The binder covers a patch of 30S ribosomal protein S9, from the Parcubacteria group, where a short loop lies beside a largely helical stretch. The surface mixes aspartates and lysines with a few hydrophobic side chains, and a pair of adjacent glycines leaves part of the backbone open to contact.

Target sequence: MVKLFKADKPSFDDWSANKKRISEYFPVSKLQNIITAPLDKTSLRDKFKAEIISKGGGKNGQAEAIRLAISRALVKFDGGLKKILKSHGYLTRDARKVERKKPGLKKARRAPQWQKR

Starting nanobody (VHH) sequence: QVQLQESGGGLVQAGGSLRLSCAVSGITVSTYTMYWYRQAPGKQRELVAIILRAGSTSYADSAKGRFTISRDNTKNTVYLQMDNLKPEDTAVYYCNADNEYNDYWGQGTQVTVSS

The predicted pose of the binder on its target:
Amino acid sequence: MVKLFKADKPSFDDWSANKKRISEYFPVSKLQNIITAPLDKTSLRDKFKAEIISKGGGKNGQAEAIRLAISRALVKFDGGLKKILKSHGYLTRDARKVERKKPGLKKARRAPQWQKR
Amino acid sequence: QVQLQESGGGLVQAGGSLRLSCAVSGITVSTYTMYWYRQAPGKQRELVAIILRAGSTSYADSAKGRFTISRDNTKNTVYLQMDNLKPEDTAVYYCNADNEYNDYWGQGTQVTVSS
């Protein structure tokens, strides 16, 4: 769950995840960059802050889910942002995004591995 | 028929100012998110400024403090005021109108900043 709030030049320290500062909950900068990417690519970083409640899965999966949720909230705020967010792959977890991350058709080699019960 | 026509580009010395205009017909600018992009030779097109439907504005880091996007709904026109221009600002500048359904681009206007 992500709530975006309009704010005037908020710092990243104004963001929260599970009632902690975002830097405490996601201390790895790579994950922080994943989370803020929708605002970075739309140049809206200084116009919004986020309150995040994320449960389940690992920190990488949580960061990607938060990125999707922020992107959806931005589109709900202003539908004209849909195209730029979609072009970066931030509005979807679809097969096209998965295919781009898995070049070389690893799926065929995956099947023999999983048949060993 | 939707048209976005940029104007106001040209040659200017470093430290100077230009105002770009994007005159729009066929749509109402206030119902679209309006963008300025730029593309320098050999580089990827990059975002410069945004004005949202509700009127809030945002800027790329390279433009903050020097460029101002604005909108005149009675003239159906979007502007980019560019102050304190630098040689690095040399590019073709494009106006873009986008919503959930449609995406329109102008042909671009050249801005050249000499040192």

Residues are numbered sequentially along each chain, not by an antibody scheme, and belong to the binder unless marked as the target's. In the starting design, CDR1 meets target D78 and G80, while CDR3 lies against target G79 and K83. CDR2 and nearby framework residues extend from target F77 and D78 to the target segment T42 to K47. All structures and binding outcomes here are computed predictions, not measurements. Each mutant is built on the running best, initially the starting design, and compared with it.

## Mutant 1: T33->S

T33 in CDR1 hydrogen-bonds to target D78 and rests against target G80. Replacing it with serine is predicted to weaken binding. The mutant has no reliable bound pose. Since serine keeps the hydroxyl, the missing methyl group probably matters for packing or for orienting the hydrogen bond.

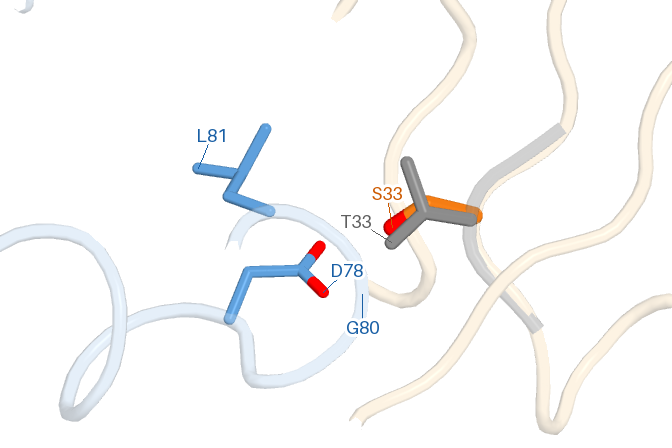
T33->S overlaid on the earlier pose, with the old side chain in gray, the new one in orange and target D78, G80 and L81 in blue. The close-ups each come from a single predicted structure, whose polar contacts are dashed; the text follows the consensus of the predictions, so the two can differ.

## Mutant 2: T33->R

The same threonine, next to target D78 and G80, becomes arginine. Predicted binding is reduced, and the binder cannot be placed with confidence. Arginine could in principle pair with the aspartate, but it is probably too long for a site so near the target backbone.

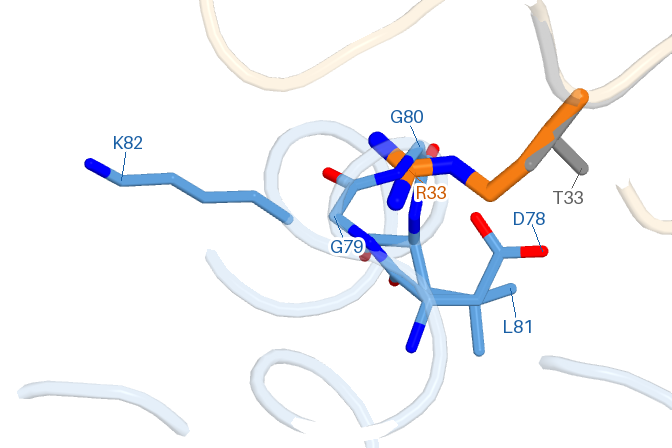
T33->R overlaid on the earlier pose, beside target D78 to K82.

## Mutant 3: S58->K and E100->K

Lysine replaces both S58 in CDR2, which hydrogen-bonds to the target S43 backbone and lies against target S43 and L44, and E100 in CDR3, which contacts target G79. The pair is disfavored by the calculation. No dependable pose emerges. Crowding at position 58 or added positive charge near the target's lysines could be responsible.

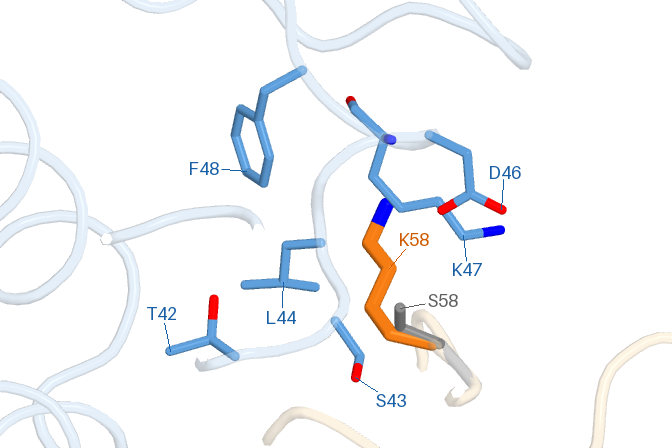
S58->K overlaid on the earlier pose, near target S43, L44, D46 and K47.

## Mutant 4: D98->G and E100->Q

These substitutions remove two acids from CDR3, where D98 contacts target K83 and E100 contacts target G79. The mutant underperforms in silico, and its binding geometry is uncertain. Glycine may loosen the loop, though its effect cannot be separated from that of the glutamine.

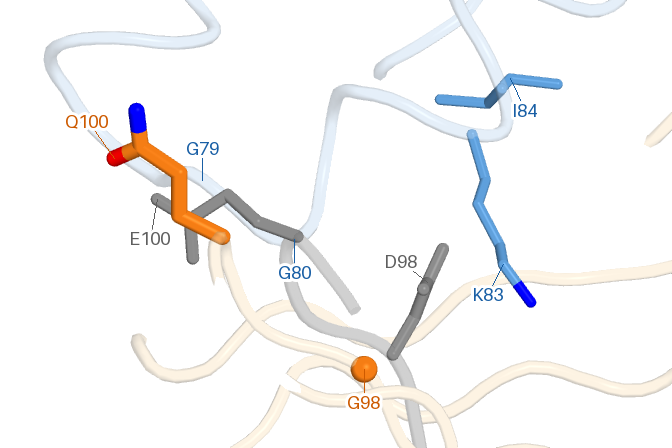
D98->G and E100->Q with target G79, G80, K83 and I84.

## Mutant 5: T33->L and N99->I

Hydrophobic side chains replace T33, the partner of target D78 and G80, and N99 in CDR3, which only grazes target G79 and G80. Together they are expected to reduce affinity. No trustworthy complex is obtained. Leucine cannot hydrogen-bond to the aspartate as threonine does, a plausible cost, although the isoleucine may also contribute.

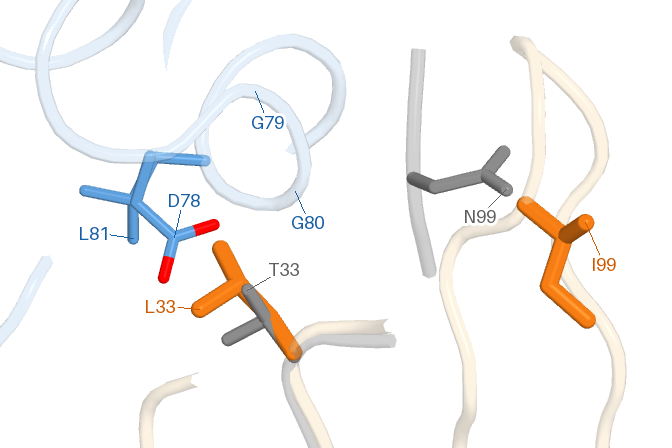
T33->L and N99->I overlaid on the earlier pose, beside target D78 to L81.

## Mutant 6: L52->D

L52 in CDR2 sits against target F77 and D78. Aspartate here is predicted to weaken binding and leaves the pose unresolved. The likely reason is that it removes a hydrophobic contact while bringing a negative charge close to target D78.

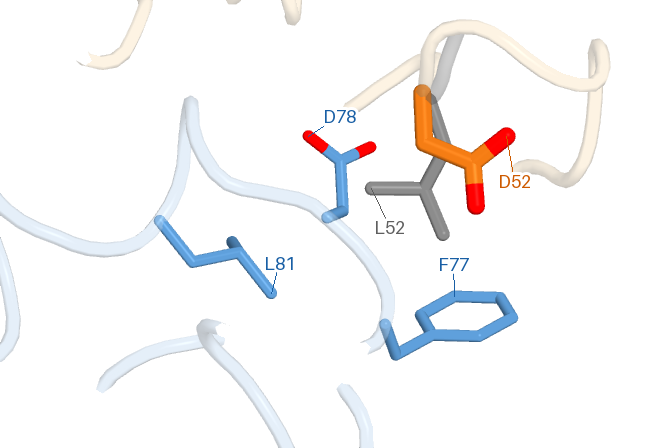
L52->D overlaid on the earlier pose, with target F77, D78 and L81.

## Mutant 7: D98->A

With the starting design still the running best, alanine replaces D98, which leans on target K83. Predicted binding is improved, and the substitution is carried forward. A98 keeps the contact with target K83. The aspartate makes no salt bridge to that lysine, so alanine may offer similar packing without the cost of partly burying a charge.

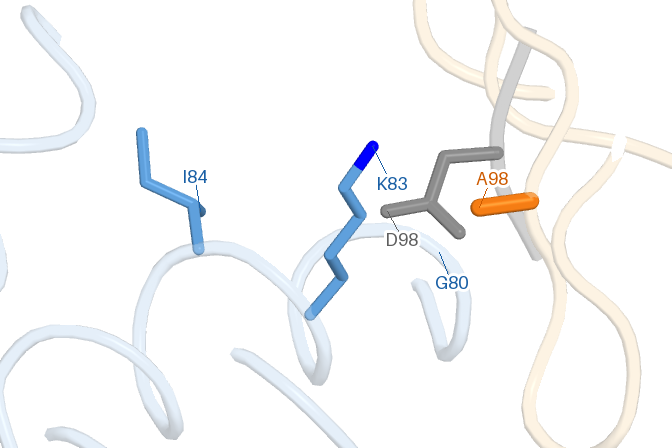
D98->A with target G80, K83 and I84.

## Mutant 8: T33->G and L52->V

Two side chains are shortened: T33, at target D78 and G80, and L52, which now touches target L81 as well as F77 and D78. The calculation disfavors this mutant and gives it no settled pose. Glycine lacks the hydroxyl and valine has less reach than leucine, so either could weaken the interface.

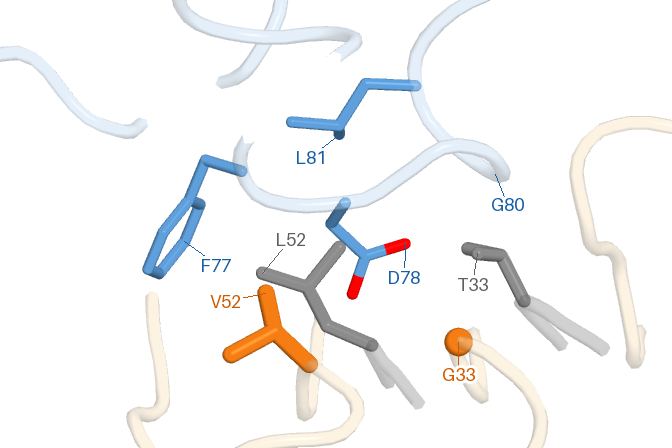
T33->G and L52->V with target F77, D78, G80 and L81.

## Mutant 9: A54->S and D103->S

Serine replaces A54 in CDR2, which has no consistent target contact, and D103 in CDR3, which lies against target K83 and forms a salt bridge with it. The mutant outperforms the running best in silico, and both substitutions are kept. S54 brushes target F77. S103 stays against target K83, but the salt bridge is gone, as is a hydrogen bond from N96 to that lysine. These contacts do not explain the gain, and neither substitution can be credited alone.

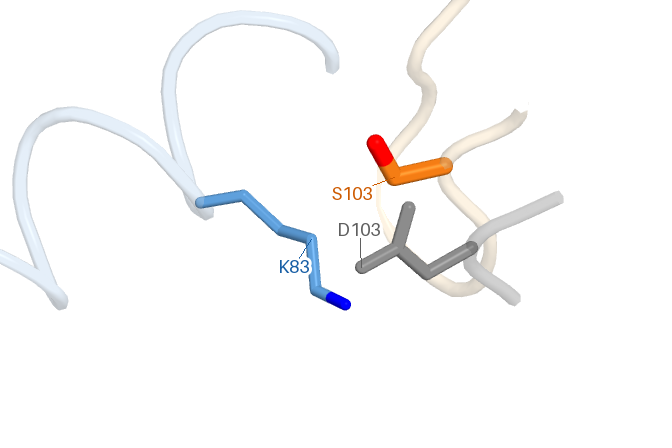
D103->S with target K83.

## Mutant 10: T33->S and I50->Q

Serine again replaces T33, at target D78 and G80, while glutamine replaces I50, a CDR2 residue in marginal contact with target T42 and L81. Predicted binding is greatly reduced. S33 keeps the hydrogen bond to target D78 and Q50 makes one to the target T42 backbone. Y35 gains contact with target I84, and K64 pairs with target D46. However, position 33 no longer rests on target G80, nor L52 on target L81, suggesting that the new contacts do not make up for lost central packing.

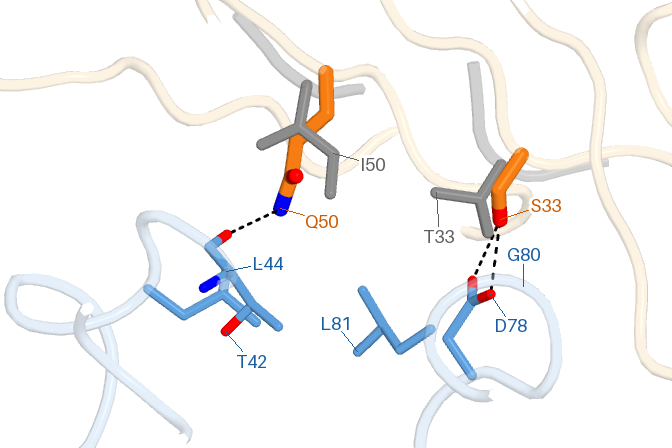
T33->S and I50->Q with target T42, L44, D78, G80 and L81.

## Mutant 11: E100->G and S103->D

E100, against target G79, becomes glycine, and S103, against target K83, reverts to aspartate. The combination is expected to reduce affinity sharply. G100 makes a backbone-to-backbone hydrogen bond with target G79, and target K83 regains its salt bridge to D103 and its hydrogen bond to N96, while L52 loses contact with target D78. Lost packing or a more flexible CDR3 may outweigh the polar gains.

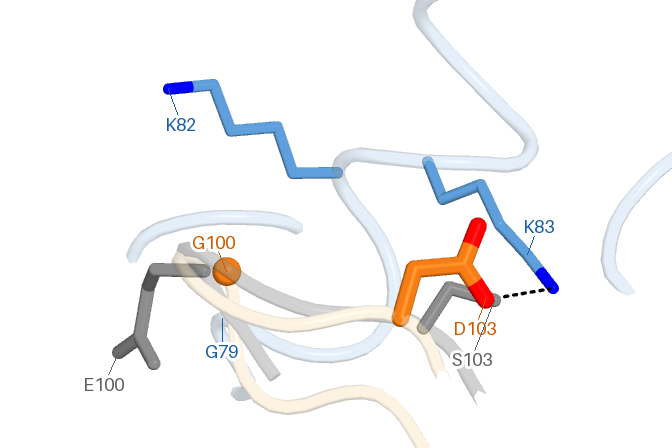
E100->G and S103->D with target G79, K82 and K83.

## Mutant 12: T33->D

Aspartate takes the place of the threonine that hydrogen-bonds to target D78 and covers target G80. It is strongly disfavored by the calculation, and no credible pose is found. A carboxylate in place of the hydrogen-bond donor probably repels target D78.

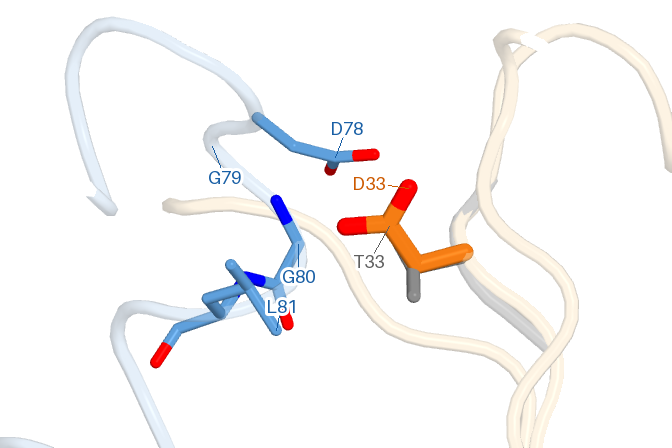
T33->D overlaid on the earlier pose, beside target D78 to L81.

## Mutant 13: L52->G

This substitution removes the side chain of L52, which contacts target D78 and L81 in the running best. The mutant underperforms by a wide margin in silico. Its placement is uncertain, but glycine would presumably leave a gap where leucine meets the target's hydrophobic surface.

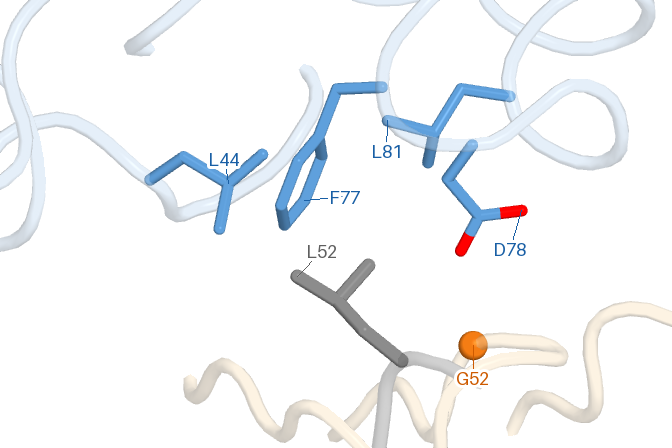
L52->G with target L44, F77, D78 and L81.

## Mutant 14: A98->L

A98, which at this stage only skims target G80, is enlarged to leucine. Predicted binding is much reduced, with no well-defined complex. The earlier benefit of alanine therefore seems to depend on its small size, since a larger hydrophobic group may crowd the target or distort CDR3.

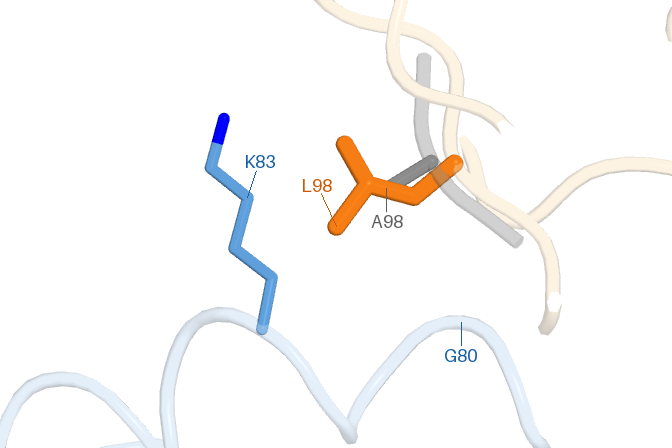
A98->L with target G80 and K83.

## Mutant 15: S58->L

In the running best, S58 hydrogen-bonds to target D46 and the target S43 backbone. Leucine at this position is predicted to weaken binding severely. No reliable pose results. Leucine cannot make those side-chain bonds, and its bulk may hold CDR2 away from the target loop.

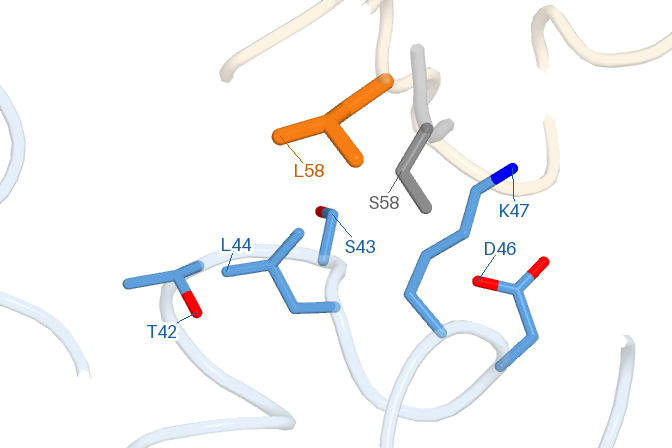
S58->L with target T42, S43, L44, D46 and K47.

## Mutant 16: L52->A

L52, lying on target D78 and L81, is trimmed to alanine. The calculation heavily disfavors the change and cannot position the binder confidently. As with glycine, the side chain is probably too short to fill the site, even though it remains nonpolar.

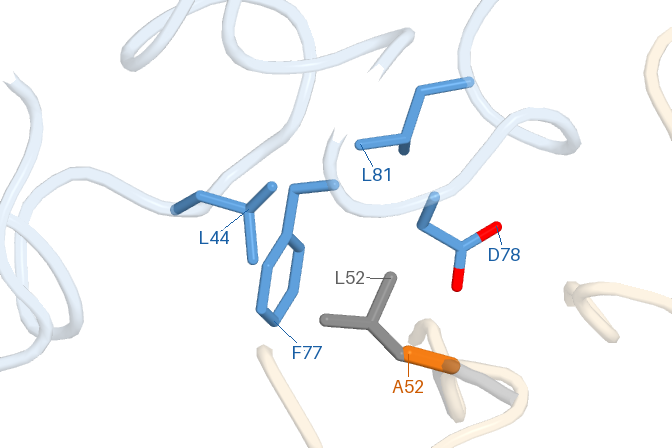
L52->A overlaid on the earlier pose, with target L44, F77, D78 and L81.

## Mutant 17: R53->H

R53 in CDR2 engages target D78 through a backbone hydrogen bond, packing and a salt bridge. Histidine is expected to reduce affinity. H53 preserves the hydrogen bond and packing but loses the salt bridge, while E100 gains packing and a salt bridge with target K82. The charge pair at target D78 appears to be the more valuable one.

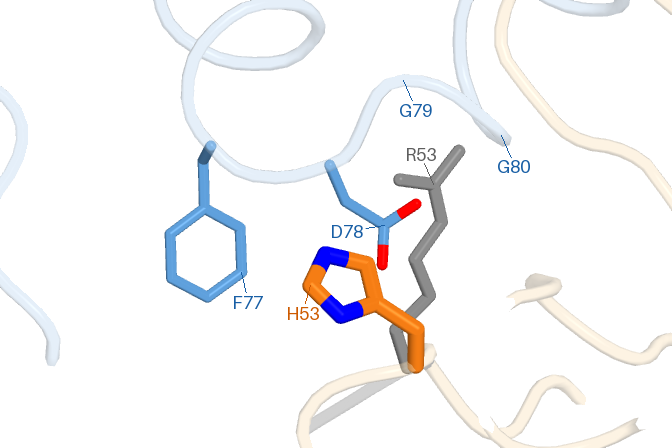
R53->H with target F77 to G80.

## Mutant 18: Y35->S

Y35 in CDR1 hydrogen-bonds to the backbone of target G80. With serine in its place, predicted binding is essentially unchanged, and the running best keeps tyrosine. S35 has no persistent target contact, but K64 forms a salt bridge with target D46 and A98 settles against target G80. Either these offset the loss or the tyrosine's bond contributes little.

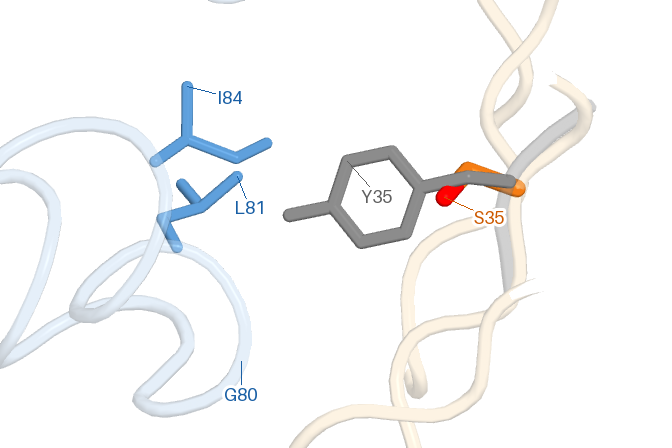
Y35->S with target G80, L81 and I84.

## Mutant 19: S58->G

Glycine replaces S58, removing the hydroxyl that bonds to target D46 and the target S43 backbone. Predicted binding is greatly improved, and the substitution is kept. G58 itself only lightly touches target S43 and L44, but neighboring Y59 gains a backbone-to-backbone hydrogen bond with target S43. L52 also reaches target L44, and Y35 reaches target I84. Removing the side chain probably lets CDR2 sit closer to the target loop, which would also fit the results for leucine and the lysine-containing mutant.

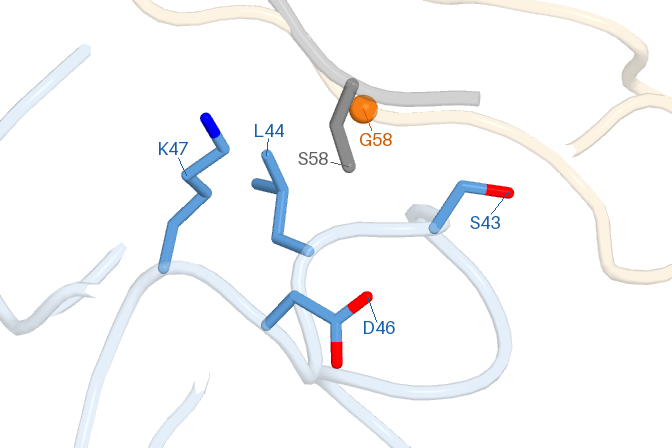
S58->G with target S43, L44, D46 and K47.

## The resulting design

The overall best is mutant 19, which carries A54->S, S58->G, D98->A and D103->S. It far outperforms the starting design in silico, and its interface is predicted with confidence.

Final sequence: QVQLQESGGGLVQAGGSLRLSCAVSGITVSTYTMYWYRQAPGKQRELVAIILRSGSTGYADSAKGRFTISRDNTKNTVYLQMDNLKPEDTAVYYCNAANEYNSYWGQGTQVTVSS

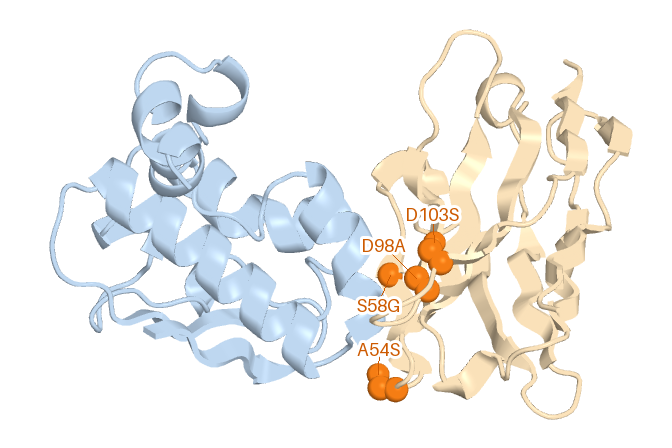
The final complex, with the target in pale blue, the binder in pale orange and the side chains that differ from the start as orange spheres.

## What the target wants from a binder

The predictions favor an interface centered on target D78 and carried by T33, L52 and R53. Position 33 is best served by threonine, which both hydrogen-bonds to the aspartate and fits against target G80. Position 52 calls for a hydrophobic side chain with leucine's reach, spanning target L44, F77, D78 and L81, and position 53 for a positive charge that pairs with target D78.

Around this center, the calculation favors small residues. Glycine at 58 accompanies backbone hydrogen bonds from T57 to target K47 and from Y59 and A60 to target S43, flanked by framework L47 on target T42 and K64 paired with target D46. Alanine suits position 98. Serine at 103, favored together with serine at 54, suggests that a salt bridge to target K83 is dispensable. Position 35 tolerates serine in the one background tested, whereas E100, on target G79, is replaced only in disfavored pairs, leaving its own role uncertain.

The predictions argue against shrinking, enlarging or charging T33, shortening L52, placing acids beside target D78, and adding bulk at 58 or 98. On this surface they tend to favor a close fit over extra polar contacts gained at the expense of packing.